Substitutions in a minibinder against a pyridoxamine 5'-phosphate oxidase domain protein

The target was the pyridoxamine 5'-phosphate oxidase N-terminal domain-containing protein from Candidatus Nomurabacteria.

Target sequence: MFMDNKLLKEIITFLKGDKQKLCTVNTVTEDCKPESAFVYYTFDENLNIYFITRAGSRKYQNGLKNPNISFVTFTENPPKTLQLEGTLSVVTDPKAQRELFPELVTLATERNLVPPISQMDTSEVMFMKITPTWVRFGNFELGRNGDMFQEIKIKG

Starting minibinder: MRIARITIRKTNGRVSVSGRFLDPGESTTNRVYRSRDDDEIIQEFNFPLPDDDPDELEELVNNFVRAFRRRDRDDRRDRRDRRDRRDR

Co-folded model of the target and the binder:
Amino acid sequence: MFMDNKLLKEIITFLKGDKQKLCTVNTVTEDCKPESAFVYYTFDENLNIYFITRAGSRKYQNGLKNPNISFVTFTENPPKTLQLEGTLSVVTDPKAQRELFPELVTLATERNLVPPISQMDTSEVMFMKITPTWVRFGNFELGRNGDMFQEIKIKG
Amino acid sequence: MRIARITIRKTNGRVSVSGRFLDPGESTTNRVYRSRDDDEIIQEFNFPLPDDDPDELEELVNNFVRAFRRRDRDDRRDRRDRRDRRDR
Repeated sequence: MFMDNKLLKEIITFLKGDKQKLCTVNTVTEDCKPESAFVYYTFDENLNIYFITRAGSRKYQNGLKNPNISFVTFTENPPKTLQLEGTLSVVTDPKAQRELFPELVTLATERNLVPPISQMDTSEVMFMKITPTWVRFGNFELGRNGDMFQEIKIKG
Repeated sequence: MRIARITIRKTNGRVSVSGRFLDPGESTTNRVYRSRDDDEIIQEFNFPLPDDDPDELEELVNNFVRAFRRRDRDDRRDRRDRRDRRDR
């Protein structure tokens, strides 16, 4: 009980410290082949992962047919990683979209980069959610003398 | 349904955010512009709102402002944490 709460706080701290907010998401094609893509992400206190994608994208189309998805991100300094498996769904609640949209699209502005949704019509923008079912947090500072990897299975 | 346009202007590191409802027939494509002869970036993001309520538009603009403020707070905290480790 204490370990789960402590680990959750540690993962949240890690995700907050990832200033790029760039990850890979990994979807499965109709014929069971893996496909990977980079997306900007944000998250909530329950480790749900959110991102925006184009309605015609492969990750969106794969997700419509097979909602199983995985996520990974890492930092080098400090050397940590989060792996996550979960179920993909579309965020349709307008209030949730209004909170997510600024969070997801302003990352590029701070870096003077072109946002991924540029040249995309607003009707093509899909808000996506990954509900986690399994997570694995890695802290490579600990080495073999500590708990380098810690896992949580999350029943949905 | 009305489309709201949020305009983000970044000039010399300073960010301002504004919003308006689009007129019928205006393009709803998200765009990025760079100003001639300076380091200004203007970004236009379009977002559908369920009605033309000005309070909904204000809330959306405020959500953008809060997102920028949160990142600024996080950056200041990270600098303090690094300095504290070096000093002790």

Every structure and outcome here was predicted by computation, and none was measured in an assay.

We begin with histidine in place of the binder's Gln43. With it, the target was predicted to be engaged better than by the starting design. On its strand, the glutamine had hydrogen-bonded to target Thr109 and packed against Thr109 and Pro115. Histidine did the same, so the contacts did not explain the gain, although a flat ring may sit more snugly against a proline. This variant became the baseline.

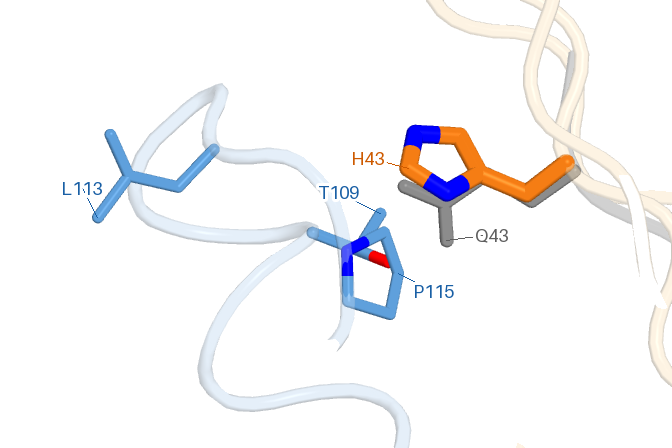
Histidine in place of Gln43 near target Thr109, Leu113 and Pro115, with the old side chain gray, the new one orange and target residues blue. Here and below, any dashes link polar atoms that lie close in one sampled model; a bond that most other predictions lack is treated as absent in the text.

The next trial put methionine in place of Ile3, and the computed verdict was detrimental. The isoleucine, on the binder's first strand, had only grazed target Thr122, and methionine made no lasting contact. Elsewhere some bonds formed, but binder Thr28 lost its backbone pairing with Thr122. Perhaps the branched isoleucine had supported the sheet better. Ile3 stayed.

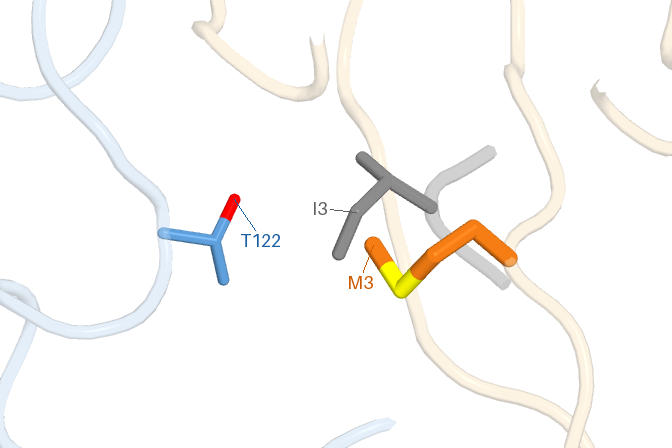
Methionine in place of Ile3, with target Thr122.

Tyrosine in place of Asn30 was predicted to lower affinity. This binder strand residue had packed on target Ile117, paired backbone to backbone with Gln119 and Met120, and made a further hydrogen bond to the Met120 backbone. Tyrosine merely rested against Met120. The ring probably pushed apart two backbones that needed to lie close, and it was rejected.

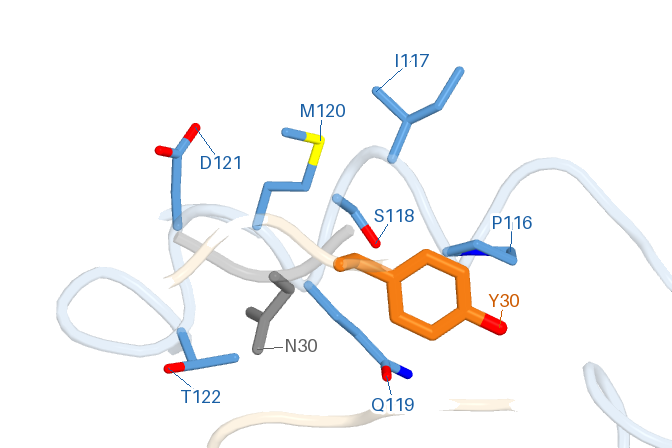
Tyrosine in place of Asn30, with the target stretch from Pro116 to Thr122.

With glutamate in place of Asp75, we had an equally effective binder in the model. Either acid, projecting from the binder's helix, only brushed target Lys19, so the extra length bought nothing and the baseline stood.

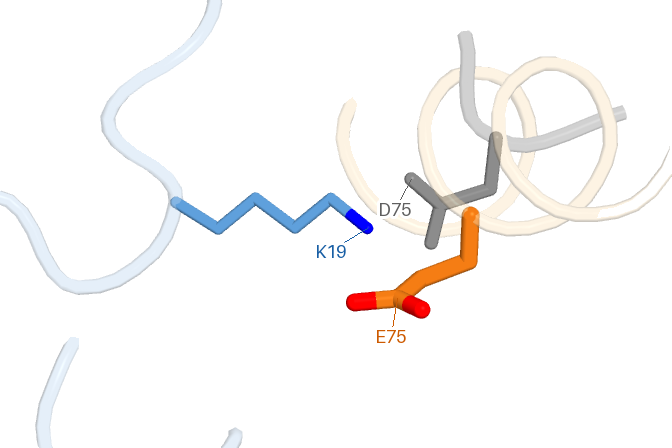
Glutamate in place of Asp75, with target Lys19.

With isoleucine in place of Asn63, also on the helix, the target was predicted to be engaged about as well as by the baseline. Asparagine had packed on target Pro102, and isoleucine reached Arg98 too. However, binder Leu49 lost its own contact with Arg98, and binder Glu59 came near the like-charged target Glu99. These changes may have cancelled out, and the substitution was not kept.

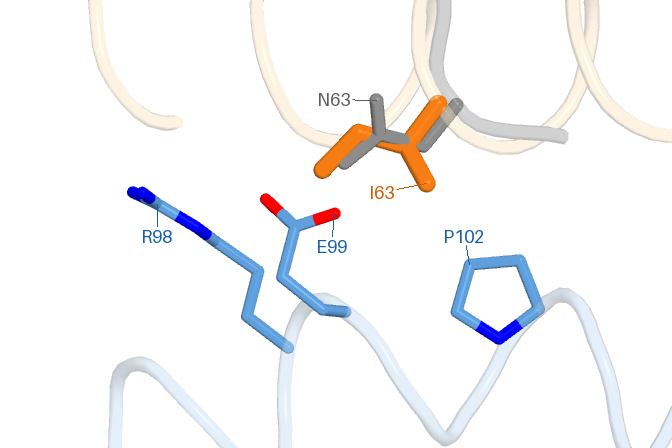
Isoleucine in place of Asn63, with target Arg98, Glu99 and Pro102.

Serine in place of Val32 came out as beneficial in the calculation. The valine, on the same binder strand as Asn30, had packed against target Pro115. Serine instead hydrogen-bonded to target Ser118, suggesting that a small polar group suited this loop. Nearby, binder Ile41 and Phe45 gained packing on target Leu113 and Thr109 respectively, although some hydrogen bonds went, including that from binder His43 to Thr109. Ser32 joined His43 in the baseline.

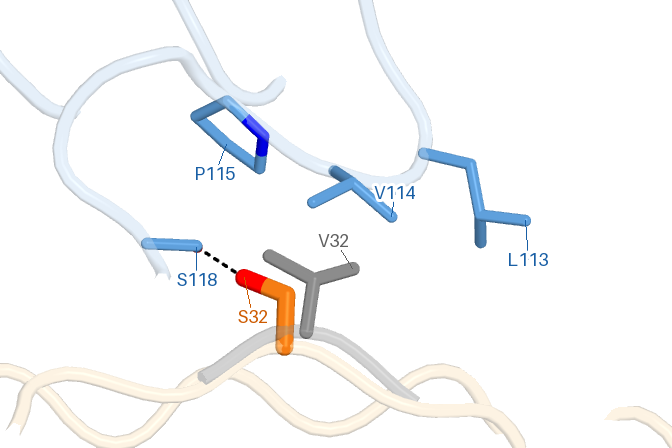
Serine in place of Val32, with target Leu113, Val114, Pro115 and Ser118.

Phenylalanine in place of Asn30 was predicted to lower affinity sharply. The ring lay against target Ser118, Gln119 and Met120, but the asparagine's hydrogen bonds vanished, as did those from binder Thr28 to target Asp121 and Thr122. As with tyrosine, packing by a bulky ring seemed a poor exchange for backbone pairing. We kept Asn30.

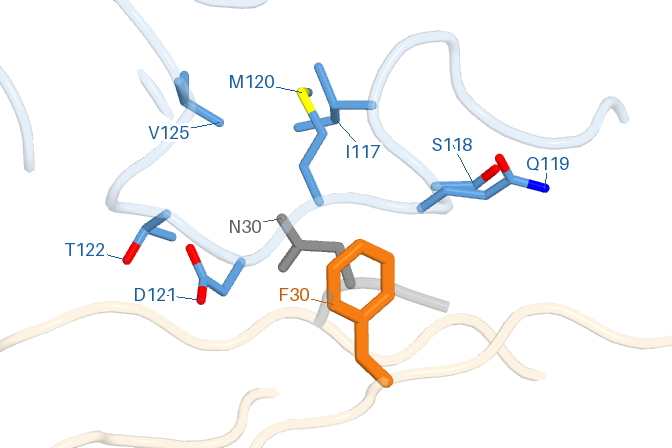
Phenylalanine in place of Asn30, with target Ile117 through Thr122 and Val125.

Glutamine in place of Pro48 gave a far weaker binder in the prediction, and was discarded. The proline had scarcely met target Thr122, and glutamine scarcely met Arg98, so direct contacts explained little. Farther away, binder Thr28 lost a hydrogen bond to Thr122 and binder Asn30 lost its packing on target Ile117. Proline restricts the backbone, and it may have held its strand in a useful shape.

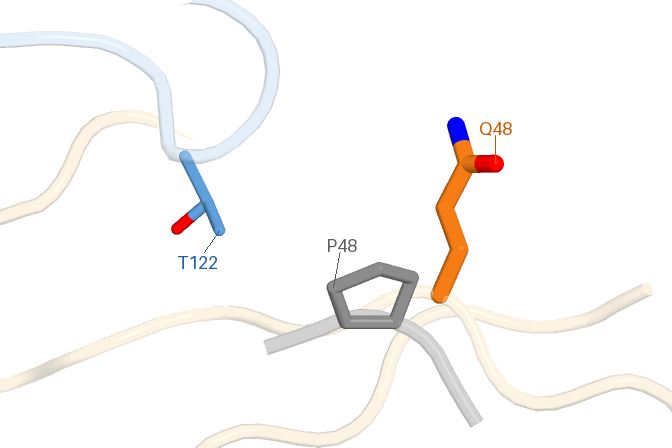
Glutamine in place of Pro48, with target Thr122.

With serine in place of Arg71, predicted engagement of the target was far worse than the baseline's. From the binder's helix, arginine had formed a salt bridge with target Glu103, bonded to its backbone and packed on Leu107. Serine offered just a hydrogen bond to target Glu110, and binder Phe64 lost contact with target Thr106. This acidic patch appeared to favor a long, positive side chain, and arginine stayed.

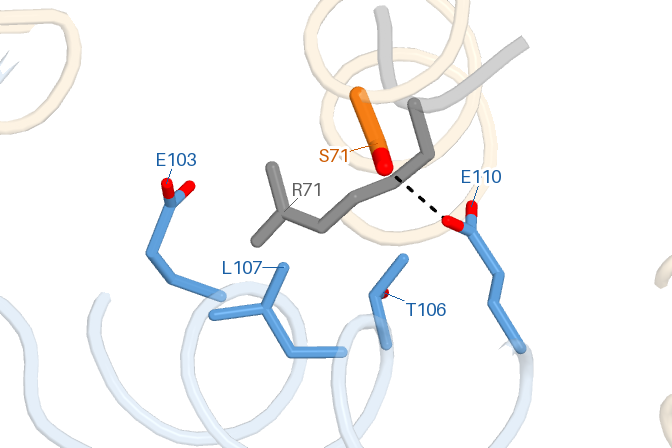
Serine in place of Arg71, with target Glu103, Thr106, Leu107 and Glu110.

For asparagine in place of Arg71, the computed verdict was detrimental, though less severely so. Asparagine only skimmed target Thr106 and Glu110, replacing neither the salt bridge nor the packing. Like serine, it presumably lacked the charge and the reach, and the baseline was unchanged.

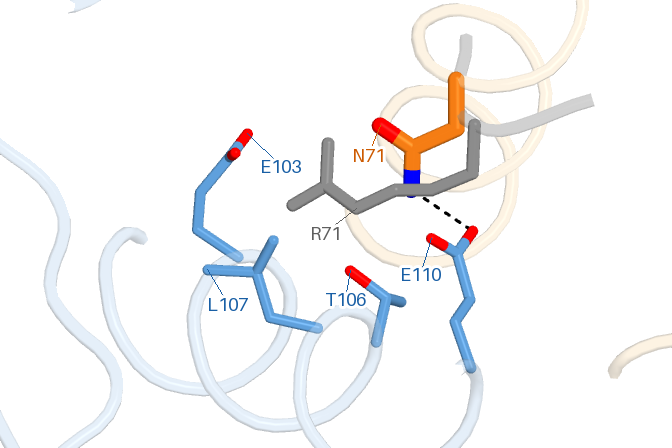
Asparagine in place of Arg71, with target Glu103, Thr106, Leu107 and Glu110.

Arginine in place of Ser32 was predicted to cut affinity steeply. The hydrogen bond to target Ser118 disappeared, leaving only glancing contact with Ser118 and Gln119. Binder Thr28, Thr29 and Asn30 each lost a contact with the same stretch of target, as though the long side chain had shifted their alignment. Ser32 remained.

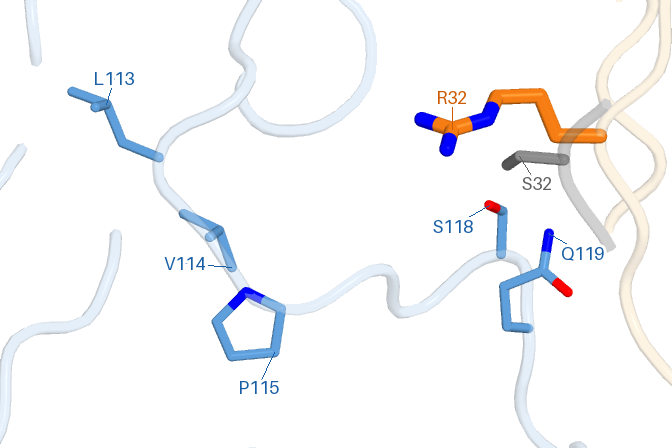
Arginine in place of Ser32, with target Leu113, Val114, Pro115, Ser118 and Gln119.

Aspartate in place of Asn63 made a stronger binder in the model. It kept the packing on target Pro102 and added a salt bridge to target Arg98, which also gained contacts with binder Glu59 and Leu60. A few contacts elsewhere were lost. Aspartate has nearly the shape of asparagine, and isoleucine had reached Arg98 without benefit, so the negative charge was the likely cause. Asp63 entered the baseline alongside Ser32 and His43.

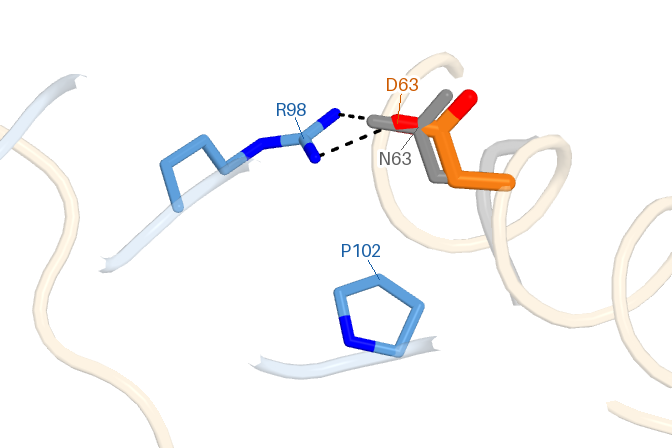
Aspartate in place of Asn63, with target Arg98 and Pro102.

With glutamine in place of Glu59, the target was predicted to be held about as well as before. This binder helix position bonded to target Arg98 through its backbone, which either residue could do. Its charge apparently mattered little, and the baseline stood.

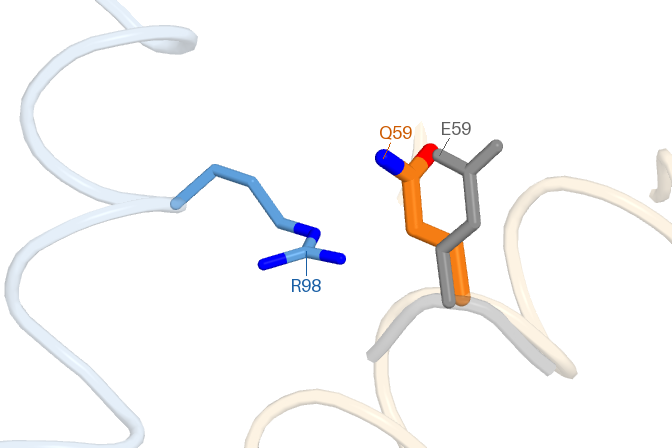
Glutamine in place of Glu59, with target Arg98.

Glutamine in place of Pro48 then came up on the newer baseline, and the computed verdict was strongly detrimental. This time glutamine brushed target Pro94 and Gln97. Binder Asn30 again lost target Ile117, and binder Asn46 lost target Thr122. The repeat supported a structural role for the proline, which was retained.

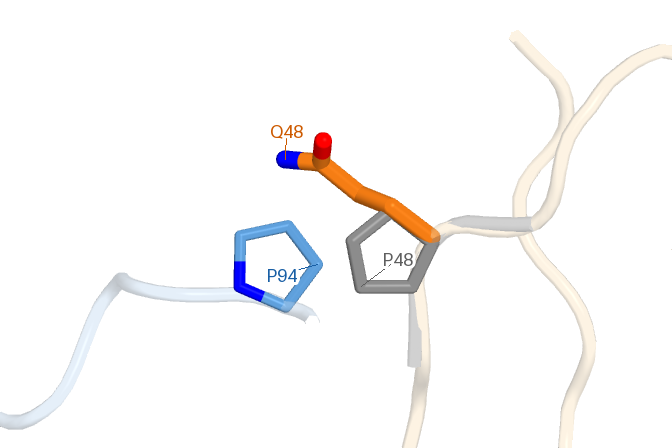
Glutamine in place of Pro48 near target Pro94, with the old binder laid onto the new pose.

Tyrosine in place of Arg85 was predicted to preserve affinity. Near the end of the binder's helix, neither residue made steady contact with the target, which probably accounted for the indifference. It was not adopted.

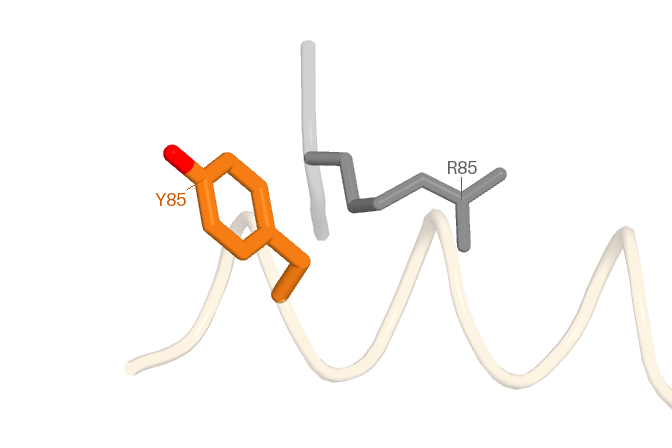
Tyrosine in place of Arg85, with the old binder laid onto the new pose and no target residue close enough to draw.

Alanine in place of Arg70 gave a binder modelled as about equally effective. The arginine had formed a salt bridge with target Glu103, while alanine made no steady contact. That bridge thus seemed dispensable, perhaps because exposed charges gain little by pairing in water. The baseline kept its arginine.

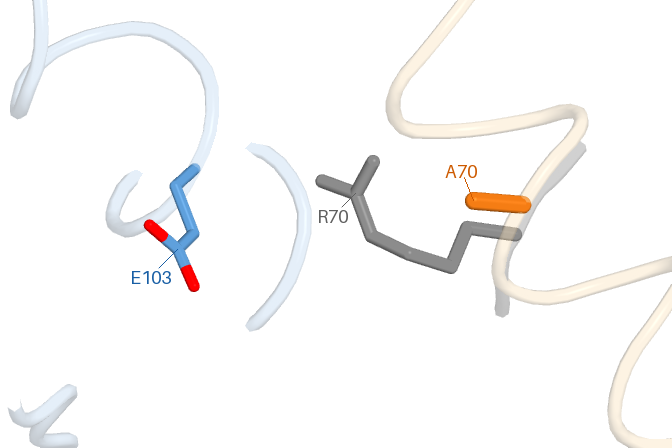
Alanine in place of Arg70, with target Glu103.

With threonine in place of Asp78, predicted engagement roughly matched the baseline's. The aspartate, on the binder's helix, had packed against target Lys19, and threonine barely reached it. That contact seemed to contribute little, and the substitution was left out.

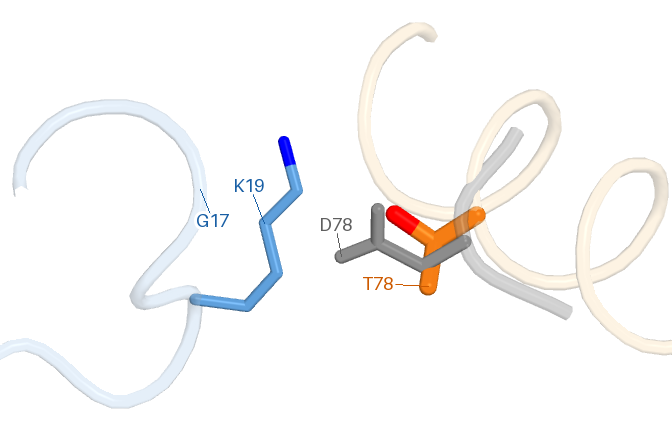
Threonine in place of Asp78, with target Gly17 and Lys19.

The best design overall therefore carried Ser32, His43 and Asp63. It was predicted to bind far better than the starting design, with a confidently modelled interface.

Final sequence: MRIARITIRKTNGRVSVSGRFLDPGESTTNRSYRSRDDDEIIHEFNFPLPDDDPDELEELVNDFVRAFRRRDRDDRRDRRDRRDRRDR

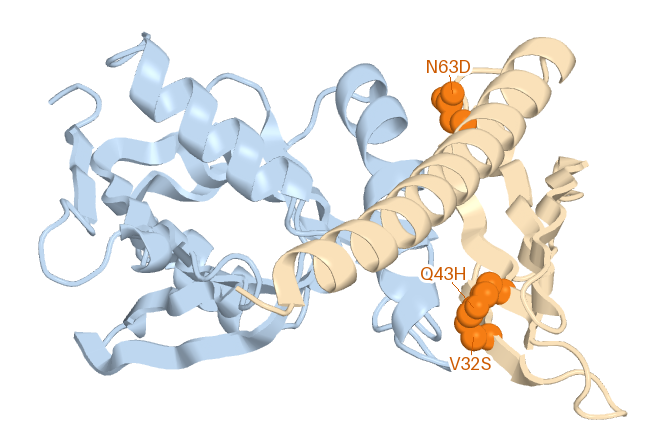
The whole final complex, with the target pale blue, the binder pale orange and the side chains that differ from the start as orange spheres.

So what did this target want? Along its stretch from Ile117 to Thr122, the predictions favored close hydrogen bonding through binder Thr28 and Asn30, with a small hydroxyl at 32 for target Ser118. Histidine was preferred to glutamine at binder position 43, against target Thr109 and Pro115. Binder Phe45, Phe47, Leu60, Phe64 and Phe68 supplied hydrophobic packing on the target's helical face, although no trial varied them.

The predictions also favored two well-placed charges: an acid at binder position 63 for target Arg98, and arginine at 71, which lay on target Leu107 and in the final model paired with Glu110. The substitutions tried at binder positions 59, 70, 75, 78 and 85 made little difference. They argued against aromatic rings at 30, arginine at 32 and short neutral residues at 71, and against replacing binder Ile3 or Pro48, even though those two hardly touched the target.